Client: The target is the TNase-like domain-containing protein from Tetrabaena socialis.

Target sequence: MDPSAWTAWTTSTTPHFSVADLRCWARLLDVHDGDTIAVAAEVLPGHTYQLRIRLAGIDAPEMSRVNVSAEDARRRLVGLLAPTVQVNTTAHMTRGEMQRALQADVNLVFIKCMQMDKYGRVLAHVARGPDEEHVQDILLREGHARAYDGGTRIS

Starting minibinder: SEEEARRRREERIRLMRRILRSVRRAFEGNPEFLEKMEKLLEEIERLIERIFESGDYSAEAYRKIYSHFQILYAAVYERLPEEVREQFREFFRS

Folding the sequences together gives this model.
């Protein structure tokens, strides 16, 4: 191995790890609330990782409380992304119940990744397929979320 | 009505079978790719037969078929003509 191959990698020439611009099908693993999910995605060829996805551009009610309950937003997101899951309209599904329900059958989503946030979530647009409407736009239109415009993206 | 429900089930089965035929036709020139998909296509065919021949109209049976069609679509969508992509979207809407 030629040692000089390594000398090109410096802090100024080597980018931080990022999944930005990743566009792929992913398996839905969990729905935490109306704007945060977990997926399994092949980030590198042959290598599948769990990603915590934050739905870009919206803020779900638990964070904003604007005329939409957190449970209603979460249930609607499940209905959009996981047609195999029966949503209980009157009872909260625990995290374990949600994960077990999503393990029973495969539910796929299409993710269009942006940058990671400081909490380790991947900001992304999420759809039911590459040509389908982003679920963010559906949630906004139906009143389950509001536009997230409170952050200046200065970094 | 009972007759409308039977008609809708039959229409859905016809659509599912048309999609499978369209996928096989779209990849006739790529038998290596079809070989990779063989188990998935066979499992979908068994699920359709379960509904049609055994009368299993359960929500569970339908959910499994839906899930398998998503898996198939994810595997093939980039290589499909638009007409076949629309058949998949029609199925997902039903």

Consultant: All structures and binding effects here are computed predictions, so experiments might show something different.

Client: Evaluate K64L with Y77F, in binder helix 3: better binder, worse binder, or equivalent?

Consultant: K64 grazes target D105, and Y77 rests on target P130. A far worse binder is predicted, with no reliable placement. Losing the charge or the hydroxyl may matter, but their effects can't be separated.

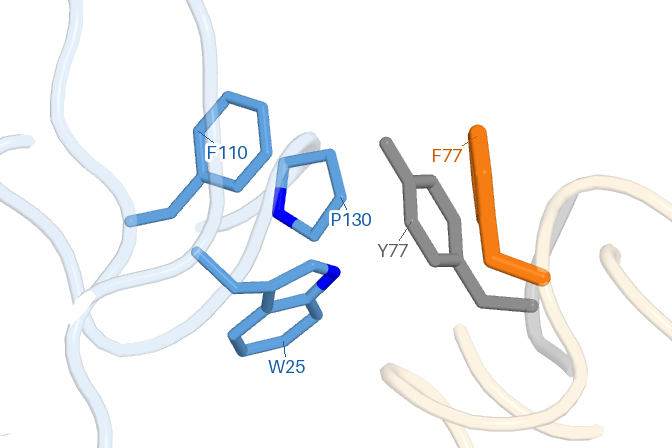
Y77F near target W25, F110 and P130, with the old side chain gray, the new one orange and target residues blue. Only one of the repeated predictions is pictured each time, with dashes for its possible hydrogen bonds; some don't hold up in repeat predictions, and the text doesn't count them.

Client: With A74L and R89L, would the binder hold on more firmly?

Consultant: A74 sits against target W25, while R89, in helix 4, forms a salt bridge with target D131. No, far less firmly in the prediction, which finds no convincing pose. Crowding at W25 and the missing bridge are both plausible causes.

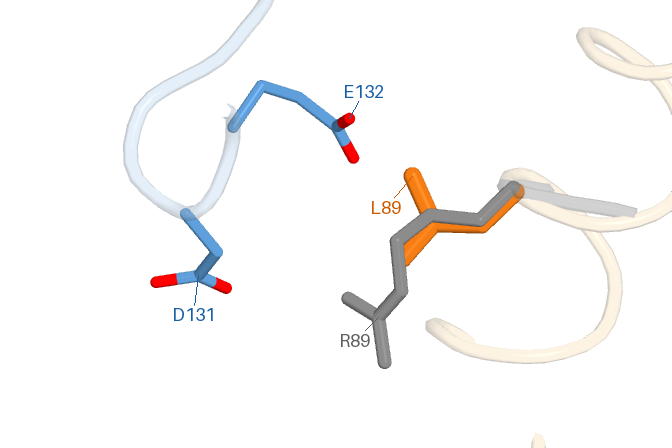
R89L overlaid on the earlier pose, beside target D131 and E132.

Client: Before I order K64V, Y66R and I71E, do they hurt binding?

Consultant: K64 brushes target D105, while Y66 and I71 lean on target P83 and V106. Yes, predicted binding suffers badly. No dependable complex emerges, perhaps because charged side chains suit those last two nonpolar partners poorly.

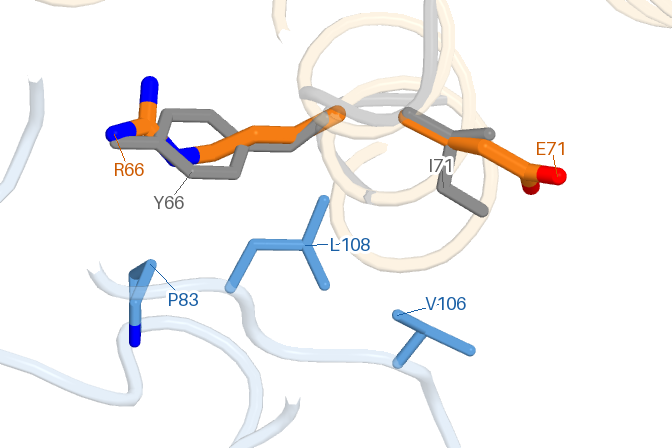
Y66R and I71E on the earlier pose, with target P83, V106 and L108.

Client: How does Y77K with R89P rate: better, worse or equivalent?

Consultant: Y77 covers target P130, and R89 pairs with target D131. The candidate is predicted to be far worse, and its position is uncertain. Lysine lacks the ring, while proline removes a charge and may distort helix 4.

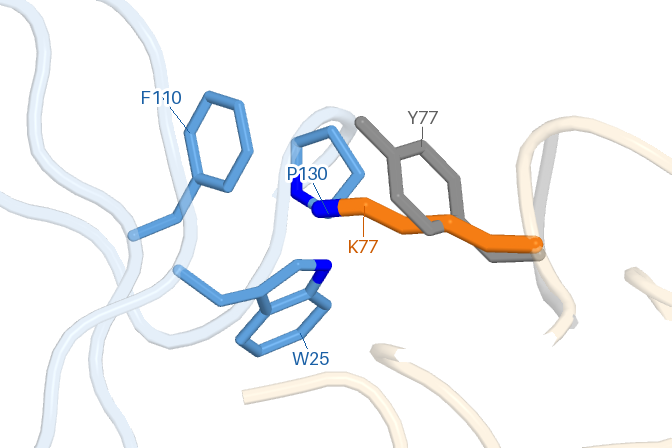
Y77K on the earlier pose, near target W25, F110 and P130.

Client: Would K64Q, A74M and R85L give a firmer hold?

Consultant: K64 skims target D105, A74 meets target W25, and R85, in helix 4, bridges to target D131. No, the modelled hold is much weaker, without a settled pose. Methionine's bulk or arginine's lost charge could be responsible.

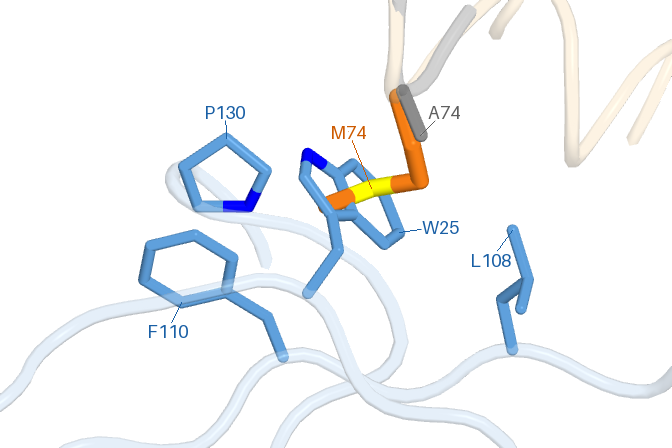
A74M on the earlier pose, among target W25, L108, F110 and P130.

Client: Is there any harm in ordering S67E with R89Y?

Consultant: S67 hydrogen-bonds to the backbone of target V106, and R89 pairs with target D131. Yes, binding is expected to suffer, and the placement is unreliable. Both mutations make the binder more negative, which probably suits this acidic site poorly.

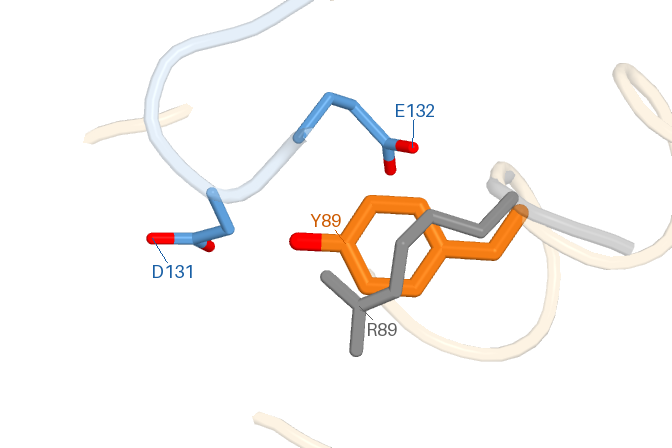
R89Y on the earlier pose, beside target D131 and E132.

Client: Evaluate A74I alone: better, worse or equivalent?

Consultant: A74 lies against the ring of target W25. Far worse, by prediction, with no credible docking. This single mutation is enough, suggesting that alanine allows a close fit that branched isoleucine cannot match.

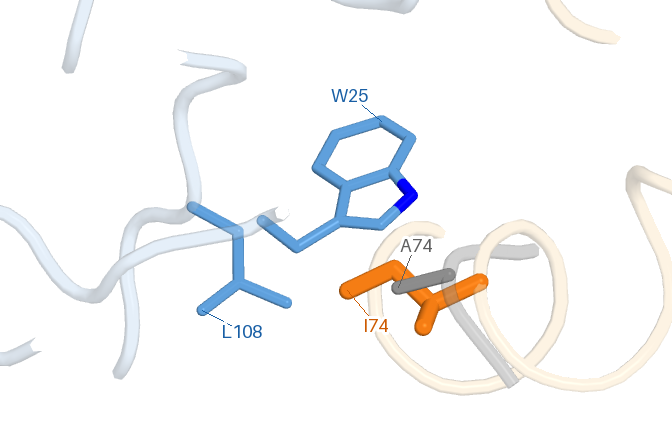
A74I beside target W25 and L108.

Client: Would the binder grip more firmly with R12N and R24M?

Consultant: Both arginines are in helix 1, without lasting target contact. Yes, more firmly, the prediction says, so this becomes the template for further mutations. Neither new residue engages the target. Elsewhere, S67 settles against target V106, and Y77 and R89 against target D131, while R63 loses its hydrogen bond to the backbone of target T84. Binder E82 also no longer sits close to D131, which may ease repulsion, though the link to either mutation is unclear.

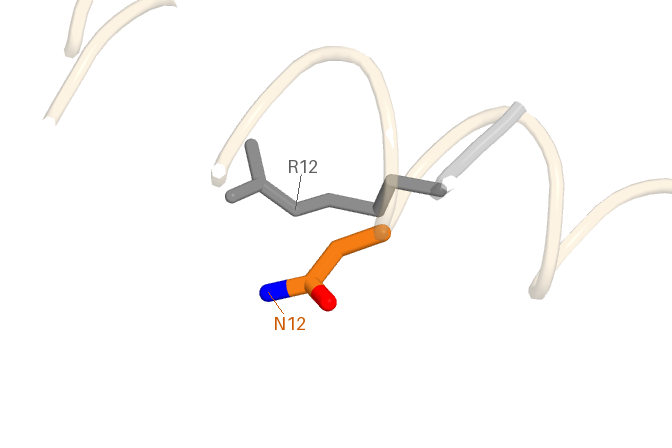
R12N with the old binder overlaid on the new pose and no target residue close enough to draw.

Client: Before A59M and S67P go on the order sheet, do they hurt?

Consultant: A59, in helix 3, has no steady partner, while S67 touches target V106 and bonds to its backbone. No, the predicted effect is essentially neutral, and the template stays. M59 remains unengaged, and P67 rests on target T84 instead. Binder R63 and Y73 gain contact with target Q86 and E132, and F92 makes a backbone hydrogen bond to target R128, possibly offsetting serine's lost bond.

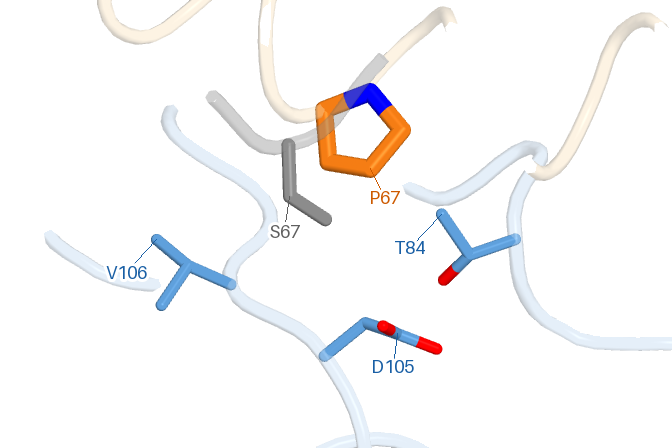
S67P with target T84, D105 and V106.

Client: Is S67D with I71N better, worse or equivalent?

Consultant: Both original residues contact target V106. Computed binding is far worse, with no trustworthy pose. Aspartate may repel target D105, and polar asparagine is probably a poor partner for valine.

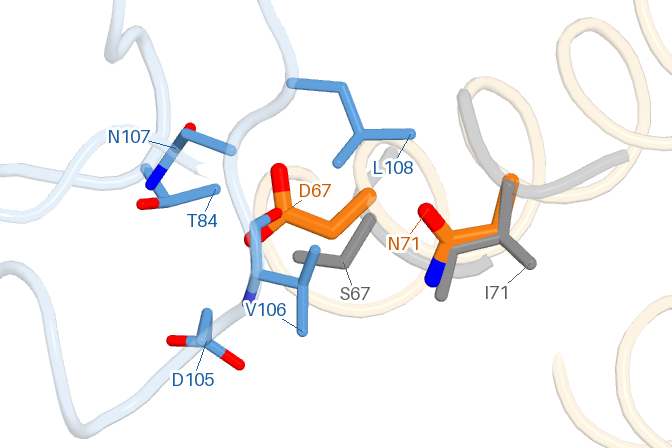
I71N and S67D on the earlier pose, with target T84, D105, V106, N107 and L108.

Client: Would I65L make the hold firmer?

Consultant: I65 is in helix 3 but makes no regular target contact. Yes, a firmer hold is predicted, and I65L joins the template. Leucine also stays off the target, while Y73 gains contact with target E132. A subtle adjustment of the helix could be the reason.

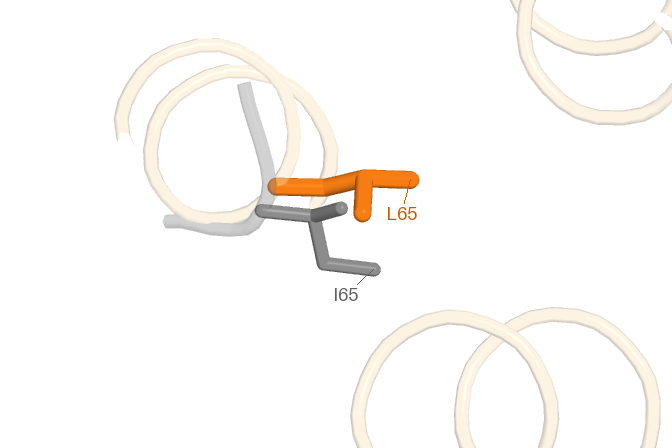
I65L, with no target residue near enough to show.

Client: If I order Q70E, does binding suffer?

Consultant: Q70 lies against target N107 and L108 and hydrogen-bonds to the L108 backbone. Yes, predicted binding suffers severely, leaving no clear pose. Glutamate has nearly the same shape but cannot donate a hydrogen bond, and it probably buries an unpaired charge.

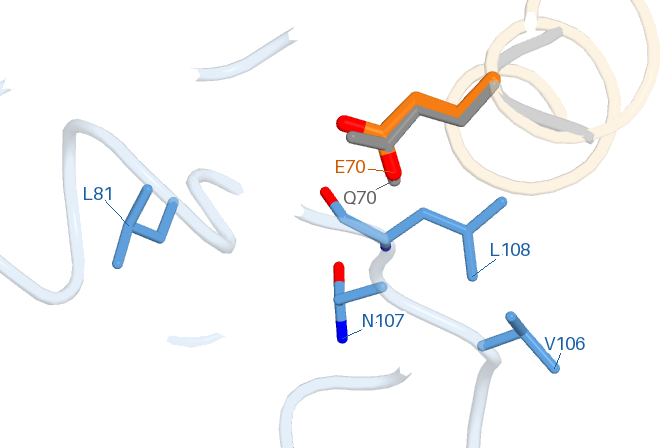
Q70E on the earlier pose, with target L81, V106, N107 and L108.

Client: Evaluate E10K, E49D and F52E together: better, worse or equivalent?

Consultant: E10, in helix 1, and E49 and F52, in helix 2, have no stable target partners. A better binder is predicted, and all three enter the template. The replacements have no such partners either, so contacts don't explain the gain.

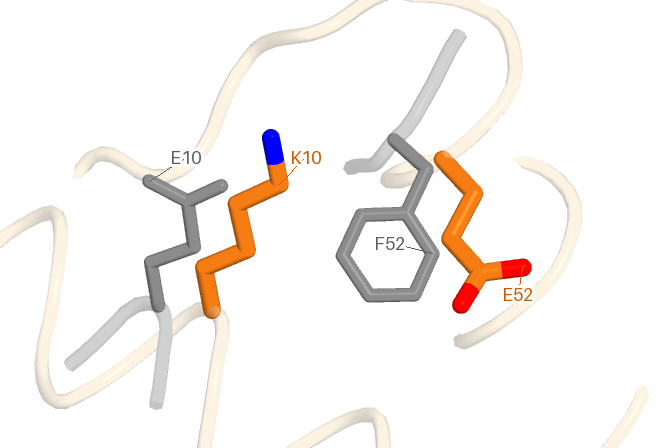
E10K and F52E, with no target residue within drawing range.

Client: With Y73R, would the binder hold more tightly?

Consultant: In this template, Y73 lies against target W25 and E132 and hydrogen-bonds to E132. No, less tightly, as modelled. Arginine keeps W25 and bonds to the backbone of target R128, but gives up E132. Binder F92 also loses its contacts with R128 and E132. New contacts from binder S67, Q70 and R89 apparently can't compensate, suggesting that the aromatic ring fits better here.

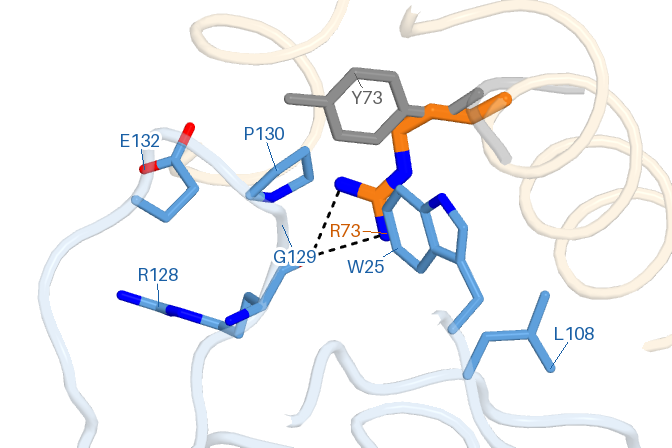
Y73R among target W25, L108, R128, G129, P130 and E132.

Client: Before I order I13V with H68K, does the pair hurt binding?

Consultant: Neither I13, in helix 1, nor H68, in helix 3, consistently touches the target. No, the pair is actually predicted to help, and the template takes both. The new residues make no steady contact either. Added positive charge might suit the acidic site, but that is conjecture.

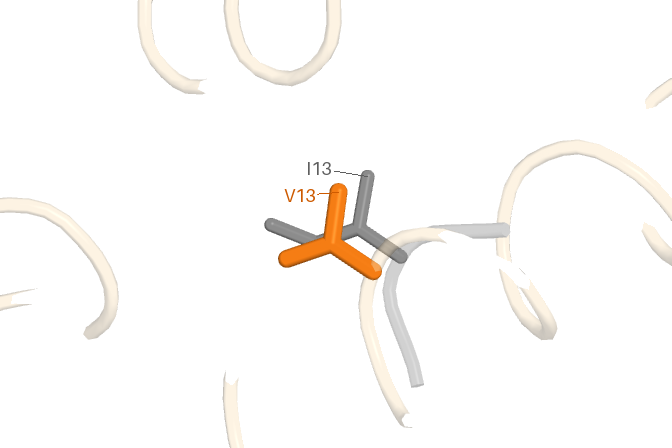
I13V, with no target residue close enough to appear.

Client: Does Y66F with I71E come out better, worse or equivalent?

Consultant: Y66 rests on target P83 and T84, and I71 on target V106. Far worse in the prediction, with no well-defined complex. I suspect the charge beside valine, since every candidate with a polar residue at binder position 71 fares badly, although none changes it alone.

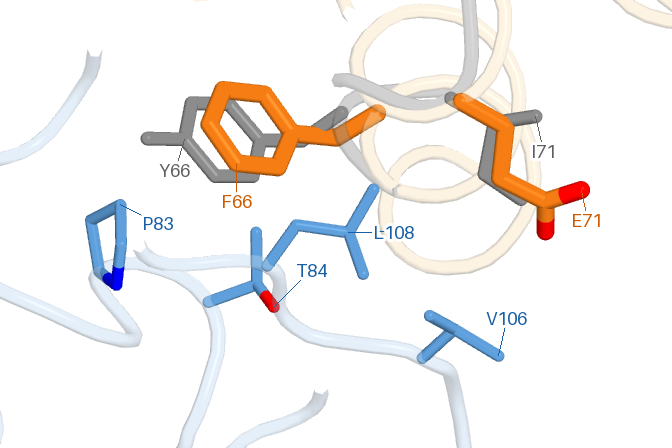
Y66F and I71E with target P83, T84, V106 and L108.

Client: Would L15R, A59P and Y66A strengthen the grip?

Consultant: L15, in helix 1, has no steady partner, A59 just reaches target Q86, and Y66 covers target P83 and T84. No, the expected grip is weaker. R15 stays unengaged, P59 presses on Q86, and A66 keeps only P83. Losing the broad ring is a likely cause, though the other mutations may contribute.

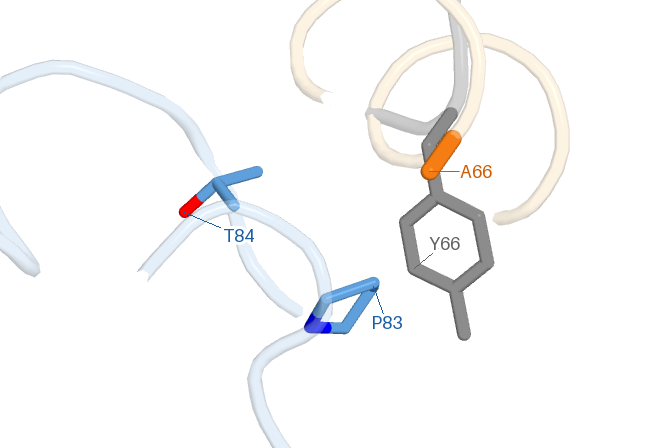
Y66A beside target P83 and T84.

Client: Do R63W, A74S and R89Y hurt binding if I order them together?

Consultant: R63 touches target T84 and forms a salt bridge with target D105, A74 meets target W25, and R89 bridges to target D131. Yes, predicted binding suffers greatly, and no pose is dependable. Removing both positive charges could explain it, as could putting polar serine against tryptophan.

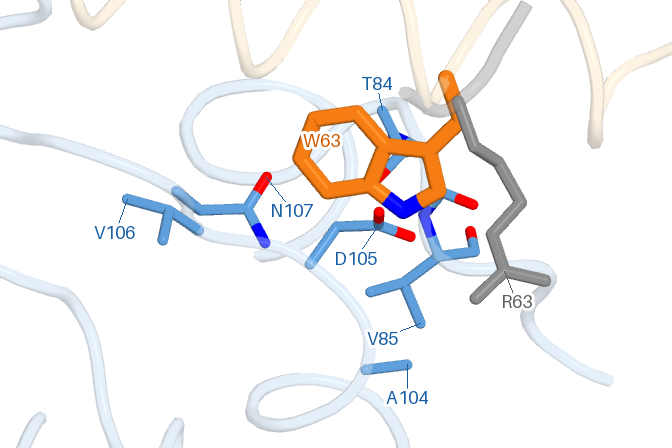
R63W on the earlier pose, with target T84, V85, A104, D105, V106 and N107.

Client: Which candidate is best overall?

Consultant: The template carrying E10K, R12N, I13V, R24M, E49D, F52E, I65L and H68K. It is predicted to bind far better than the starting design, with a confidently modelled interface.

Its sequence: SEEEARRRRKENVRLMRRILRSVMRAFEGNPEFLEKMEKLLEEIERLIDRIEESGDYSAEAYRKLYSKFQILYAAVYERLPEEVREQFREFFRS

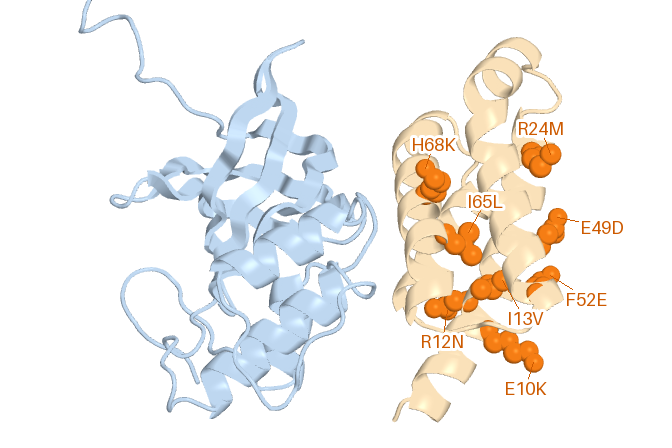
The final complex, with the target pale blue, the binder pale orange and side chains that differ from the start as orange spheres.

Client: So what does this target want from a binder?

Consultant: The predictions favor keeping the contact face of helices 3 and 4. At its center, they prefer a small alanine at binder position 74 against target W25, a neutral amide at 70 for the backbone of target L108, and tyrosine at 73 for target W25 and E132.

With less direct evidence, they favor a nonpolar residue at 71 for target V106, tyrosines at 66 and 77 over target P83 and P130, and arginines at 63 and 89 for target D105 and D131. Binder F92 adds contact with target R128 and E132, and S67 bonds to the backbone of target V106, though proline appears tolerable there.

They argue against bulk at 74, acids at 67 or 70, polar residues at 71, and giving up the salt bridges. Every predicted gain comes from mutating residues without steady target contact, so those positions are worth exploring while the interface is preserved.